Biochemist: Which surface of the target does this 67-residue minibinder cover?

The target, a STAS domain-containing protein from Emticicia: MSYSVEKTEHYALIQLNESKFDKSITGEIEKQIVVLYREGLTNMIVDFSKVLEIDETGLSLLRKATRVCRTEQGLFIVCTKDDDILDLIDGEKIPEIVLLPTVDEGIDAVFMNDLENDFREENDDEFDLGEDNGFTEGKF

The starting binder: PPPPARRRERISFKELEAAVVEARSGMSELDVAIEIAELRMMLRMARHMSPGERAELMRRIYRRFMQ

The predicted pose of the binder on its target:
């Protein structure tokens, strides 16, 4: 299979089995990213460990996927140790993309990001201690 | 049950998302998803604004996404 997708409660893992991340696969990966987003999975980890080549179409997809995940406060993570791939991605200057050597490190990053988001939401709600009673007359 | 009628000028998230999708039928699905994510972010920001600021943000949202 050219790729596989594993879903968990906290992230989706996309494992690439082809050496090229170009037009031959990016259309399918884009469709999967849209499906995952619509299902509410905004943390996505892509295992690039077998990928040796990426073209402009592949780089454009990484940029868009990062944008949708980060806008929803999730992470888009590319996992590889390949210096040539890392150099190409770094040259694209994709804001907020996460590059890590291994999938396990990607999983750790997702859990830390989700924990931070949960704490941030609790702090934002601290003046609404009586959330059930926050609709008293005169206040909504 | 169906969402509240728009006669009250309240915005259902699903109504806004549907309008964004309808207006952008020629765009890639991922580009539309990015737009929807941005809409959701702006609506999250609105929760923390004064009534005057919220009204202005909602006008910007309508101009950007409903046209």
């Amino acid at each position: 299979m050219s790729y596989s997708v594993e879903k968990t409660e906290h992230y989706a893992l996309i494992q690439l089995n082809e050496s090229k991340f170009d037009k031959s696969i990016t259309g399918e990966i884009e469709k999967q990213i849209v499906v995952l987003y619509r299902e509410g999975l905004t943390n996505m980890i892509v295992d690039f460990s077998k990928v040796l080549e990426i073209d402009e179409t592949g780089l454009s997809l990484l940029r868009k996927a990062t944008r949708v995940c980060r806008t929803e406060q999730g992470l888009f993570i590319v996992c590889t140790k390949d210096d040539d791939i890392l150099d190409l991605i770094d040259g694209e200057k994709i804001p907020e993309i996460v590059l890590l050597p291994t999938v396990d490190e990607g999983i750790d990053a997702v859990f830390m990001n989700d924990l931070e988001n949960d704490f941030r939401e609790e702090n934002d709600d601290e003046f609404d201690l009586g959330e059930d009673n926050g609709f008293t007359e005169g206040k909504f | 049950p169906p969402p509240p009628a728009r006669r009250r000028e309240r915005i259902s998230f699903k109504e806004l998302e549907a309008a964004v999708v309808e207006a952008r039928s020629g765009m890639s699905e991922l580009d539309v998803a990015i737009e929807i994510a941005e809409l959701r972010m702006m609506l999250r920001m609105a929760r923390h604004m004064s009534p005057g600021e919220r009204a202005e943000l909602m006008r910007r949202i309508y101009r950007r996404f409903m046209q």

Structural biologist: A mostly helical patch, with E30, V34, Y37 and R38 on one stretch and K64, R67, V68, T71 and E72 on another. The binder's second helix lies across both. Every structure and binding effect here is computed, not measured.

Biochemist: Do R6T, E15K and E29S weaken or strengthen the binder's grip?

Structural biologist: Neither, the predicted grip is essentially unchanged, so the start remains the current lead. Binder positions 6 and 15 make no steady contact. Serine at loop position 29 gives up the salt bridge to target R38, but the pose shifts and binder L30 gains contacts with target E30, I33 and A65, which may compensate.

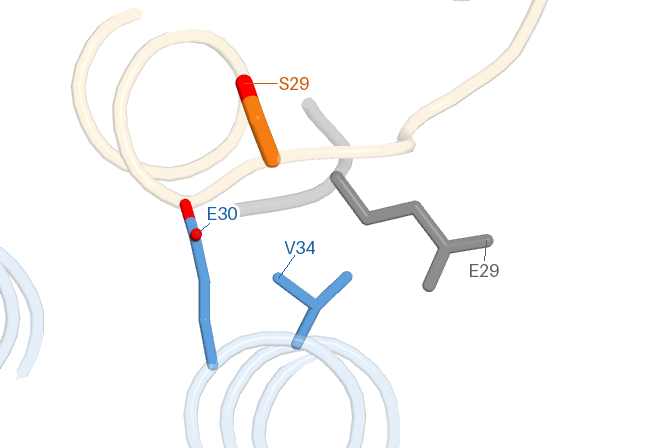
E29S near target E30 and V34, with the old side chain gray, the new one orange and target residues blue. Only one of the repeated predictions is pictured each time, with dashes for its possible hydrogen bonds; the discussion ignores those that don't recur across predictions.

Biochemist: Hypothetically, would R8G with A55Q make binding worse or better?

Structural biologist: Better, as modelled, and this becomes the current lead. Neither position, in the first and third helices, holds the target before or after. The pose shifts and binder R47 settles against target F127, so any benefit seems indirect.

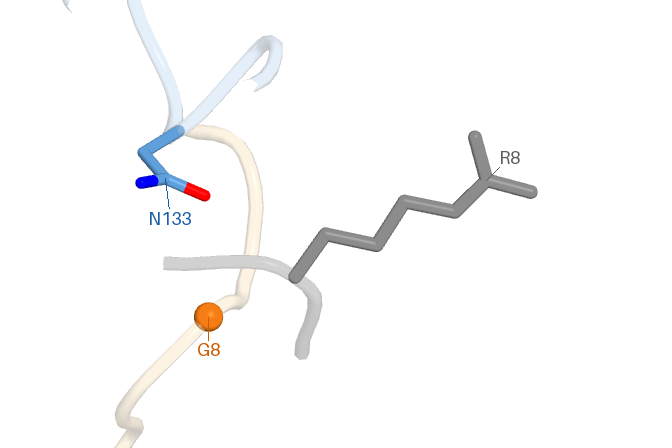
R8G near target N133.

Biochemist: Is the L16Y, Y62F variant going to bind worse?

Structural biologist: Yes, far worse in the prediction. The pose moves, but neither position has a steady target contact in either design, so the contacts don't explain it.

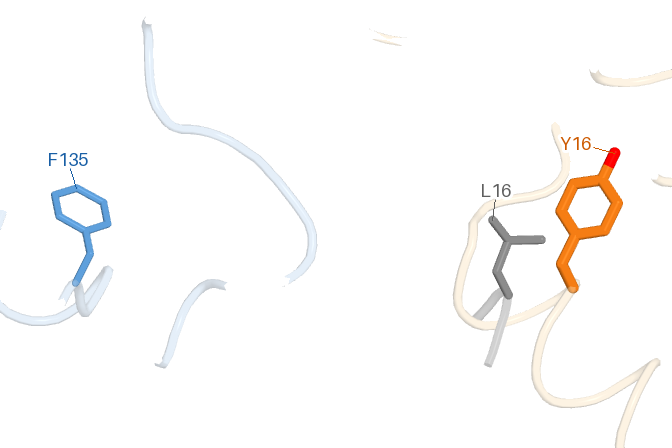
L16Y near target F135.

Biochemist: Do R10N, E29L and A33G improve binding?

Structural biologist: No, predicted binding is much worse, with no reliable pose. Binder R10 only grazes the target, while E29 pairs with target R38 and A33 rests on target Y37. Glycine could remove that packing and loosen the helix, though the three edits can't be separated.

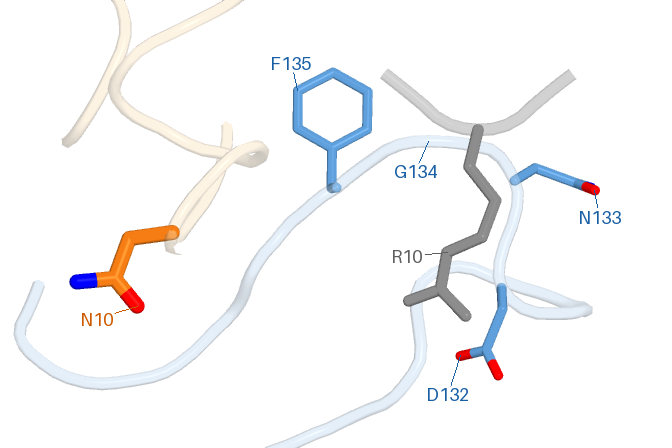
R10N near target D132, N133, G134 and F135.

Biochemist: Do E29K, R40Q and R44F loosen or tighten the grip?

Structural biologist: They loosen it greatly in the model, which finds no convincing placement. Binder R40 and R44 both form salt bridges with target E72, and R44 also hydrogen-bonds to the backbone of target T71. The edits remove both positive charges and put a lysine near target R38, plausibly trading attraction for repulsion.

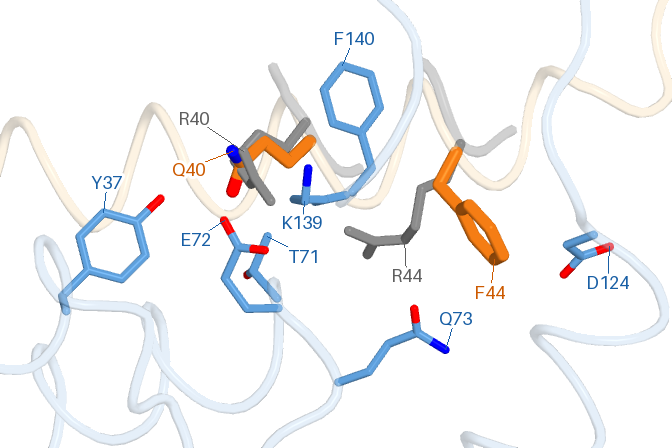
R44F and R40Q, with target residues including T71, E72 and Q73.

Biochemist: Would E9Q with I34Y make a worse binder or a better one?

Structural biologist: A far worse one is predicted, without a trustworthy pose. Binder E9 has no steady contact, but I34 nestles among target K64, R67 and V68. I suspect tyrosine is too bulky there.

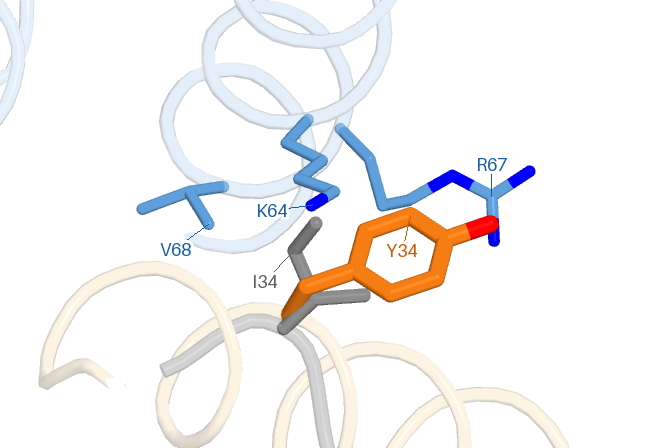
I34Y beside target K64, R67 and V68.

Biochemist: Will the F13V, A37R variant bind worse?

Structural biologist: Yes, much worse by prediction, and its placement is uncertain. Binder A37 fits against target Y37, T71 and E72, with a backbone hydrogen bond to that tyrosine. Arginine probably lacks room, although losing F13, which makes no steady target contact, could also disturb the binder's fold.

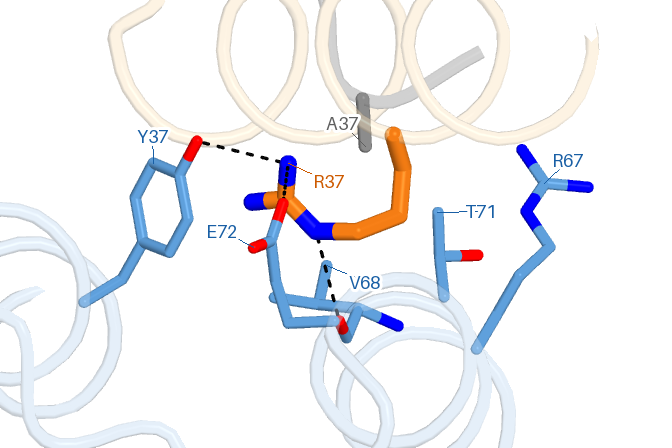
A37R among target Y37, R67, V68, T71 and E72.

Biochemist: Does A33R with E38R improve binding?

Structural biologist: No, computed binding falls sharply and no dependable pose emerges. A long, charged side chain replaces the alanine against target Y37, and binder position 38 now carries the same charge as its former salt-bridge partner, target R67. Either could hurt.

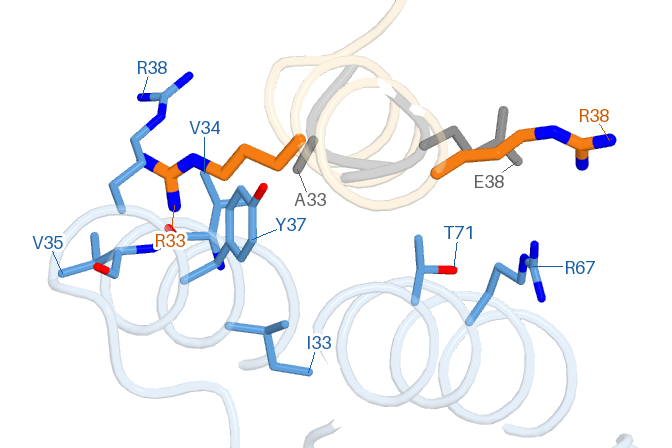
A33R and E38R, with target residues including Y37, R38 and R67.

Biochemist: Do I11V and H48R weaken or strengthen the hold?

Structural biologist: Neither, it is predicted to stay about the same, and the current lead stands. Binder position 11 swaps glancing contacts with target F135 and T136 for others with F127 and L129, while 48 loses a faint touch on target N123. Both look peripheral.

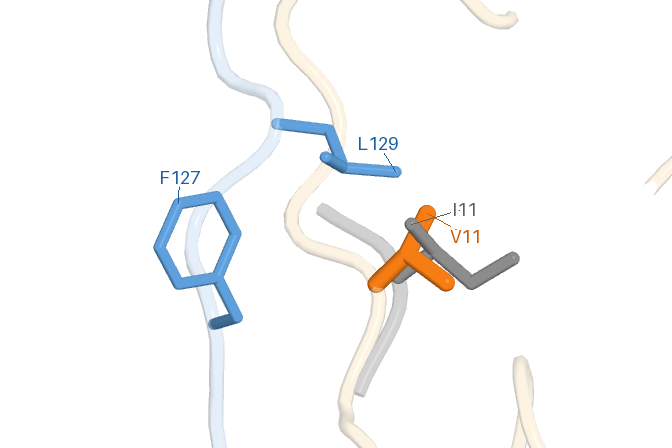
I11V near target F127 and L129.

Biochemist: Would S12F, M41S and R47K make binding worse or better?

Structural biologist: Better, the prediction says, and all three enter the current lead. Binder position 12 stays off the target, S41 only brushes target T71 where methionine lay against it, and K47 leaves target F127 to graze D132. In the shifted pose, binder R40 gains a hydrogen bond to target Y37, while binder E38 loses its bridge to target R67. The new bond may help, but no single edit earns the credit.

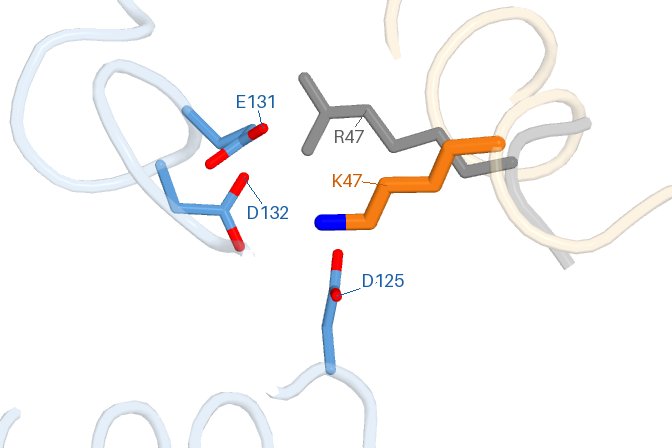
R47K near target D125, E131 and D132.

Biochemist: Is the M27A, H48R variant going to bind worse?

Structural biologist: Yes, it is expected to, even though binder R48 forms a salt bridge with target D124, which histidine only skims. Loop position 27 has no steady contact either way. Since H48R appeared in a neutral candidate, M27A is a suspect, but the contacts offer no explanation.

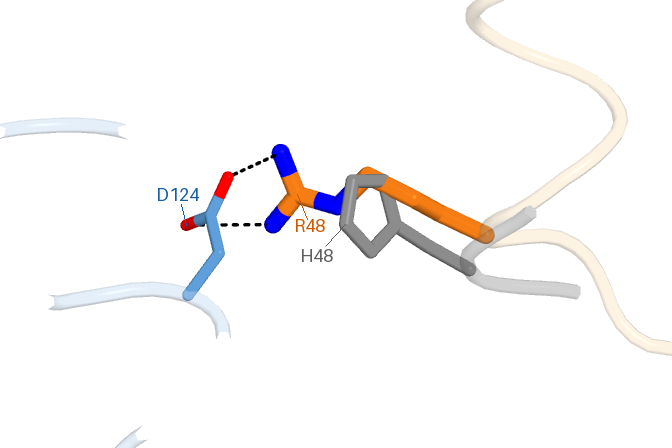
H48R beside target D124.

Biochemist: Does A33L with R44A improve binding?

Structural biologist: No, it is modelled as far worse, with no credible pose. Leucine may crowd target Y37 where alanine fits, and alanine at binder position 44 can keep neither the bridge to target E72 nor the side-chain hydrogen bond to target T71.

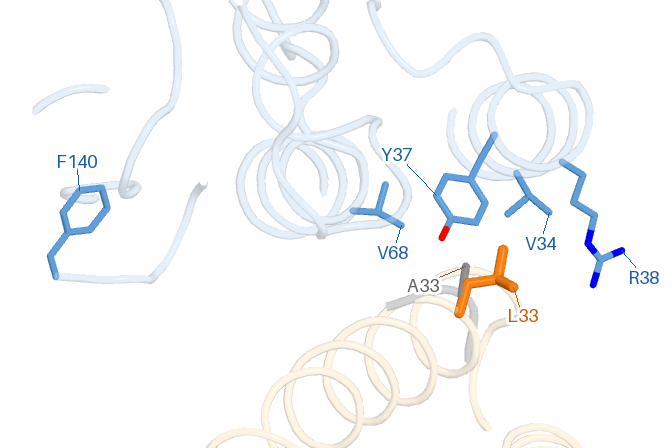
A33L, with target residues including V34, Y37 and R38.

Biochemist: Do V21Y and I34W weaken or strengthen the grip?

Structural biologist: They weaken the predicted grip greatly. Binder Y21 newly reaches target R38, and W34 keeps target R67 and V68, loses K64 and hydrogen-bonds to T71. But the pose shifts, costing binder E29 its salt bridge and binder A37 and R40 contacts with target Y37. As with tyrosine, a large ring at 34 may fit poorly.

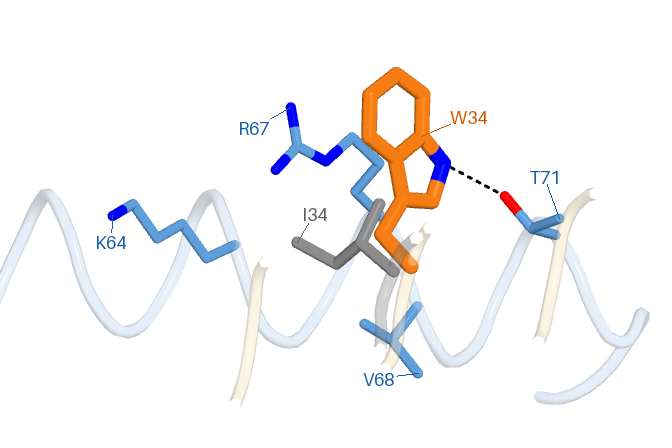
I34W beside target K64, R67, V68 and T71.

Biochemist: Hypothetically, would R24M with E29S be worse or better?

Structural biologist: Better in the model, making this the current lead. Binder M24 lies against target Y37, where arginine had no steady contact. S29 gives up the bridge to target R38, but in the shifted pose binder M27 packs against target Y37 and R38, with a backbone hydrogen bond to the latter. This new cover may outweigh the packing and hydrogen bond that binder A37 and R40 lose at that tyrosine.

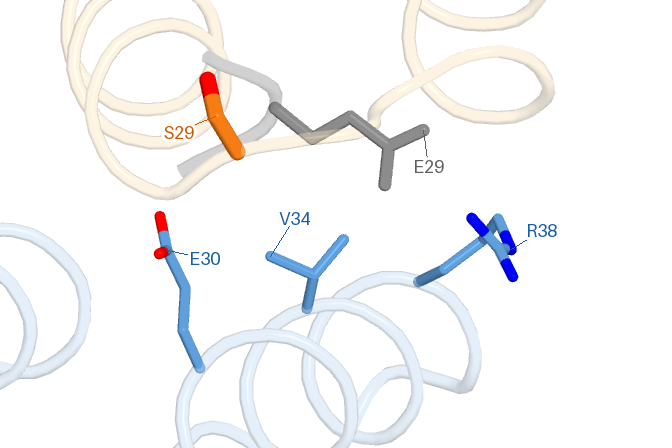
E29S near target E30, V34 and R38.

Biochemist: Will the V20L, M24R, S25A variant bind worse?

Structural biologist: No, about equally by prediction, so it isn't kept. Binder position 20 stays off the target and 25 still just brushes target R38. The restored R24 now packs against target Y37 and hydrogen-bonds to its backbone, so methionine doesn't appear essential there.

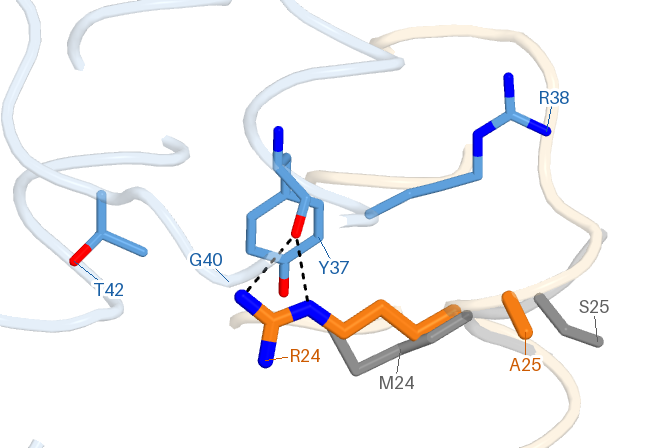
M24R and S25A near target Y37, R38, G40 and T42.

Biochemist: Does M27W with A37L improve binding?

Structural biologist: No, the expected binding is much worse, and the pose can't be trusted. Tryptophan may disrupt binder M27's fit against target Y37 and R38. Leucine, like arginine before it, may be too large for alanine's place by target T71 and E72.

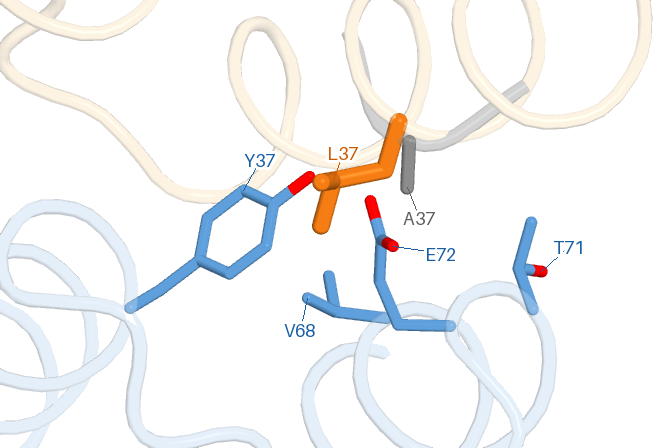
A37L among target Y37, V68, T71 and E72.

Biochemist: Do S25A and S28P loosen or tighten the hold?

Structural biologist: Neither, the computed hold hardly changes, and the current lead stays. Binder position 25 still grazes target R38, and 28 loses a faint contact with target V34. Binder M27 trades its hydrogen bond to target R38 for packing on V34, perhaps an even exchange.

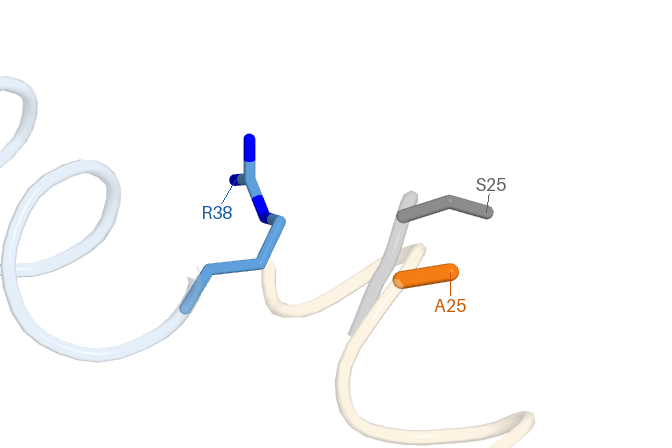
S25A beside target R38.

Biochemist: Would S25W, L30D and I36V make binding worse or better?

Structural biologist: Far worse, as predicted, with no reliable placement. Binder S25 and I36 touch the target only lightly, but L30 sits among target E30, I33, V34, K64 and A65. Aspartate would put a charge into that largely nonpolar pocket, near a glutamate. That is my main suspect, though tryptophan's bulk could contribute.

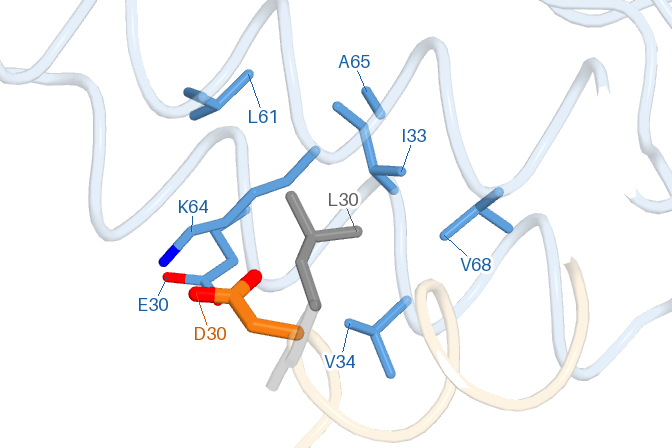
L30D, with target residues including E30, I33, V34, K64 and A65.

Biochemist: Which design comes out best overall?

Structural biologist: The one carrying R8G, S12F, R24M, E29S, M41S, R47K and A55Q. It is predicted to bind far better than the start, with a confidently modelled interface.

Its sequence: PPPPARRGERIFFKELEAAVVEAMSGMSSLDVAIEIAELRSMLRMAKHMSPGERQELMRRIYRRFMQ

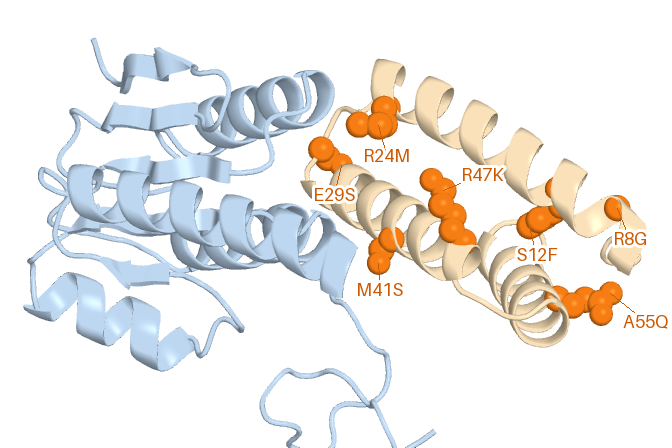
The final complex, with the target pale blue, the binder pale orange and side chains that differ from the start as orange spheres.

Biochemist: So what does this target want from a binder?

Structural biologist: The predictions favor aliphatic side chains at binder positions 30 and 34: leucine against target I33, V34 and A65, and isoleucine against target K64, R67 and V68. They favor small alanines at 33 and 37, where the helix passes close to target Y37, T71 and E72. Charges complement the target, with binder D31 pairing with target K64, and binder R40 and R44 with target E72. Long side chains at 24 and 27 cover target Y37, and methionine at 27 also reaches target R38. The salt bridges from binder positions 29 and 38 appear dispensable.

The predictions argue against a charge at 30, aromatic rings at 34, glycine at 33, larger residues at 33 or 37, and removing the arginines that face target E72. Each of those comes with other edits, so the individual blame is inferred.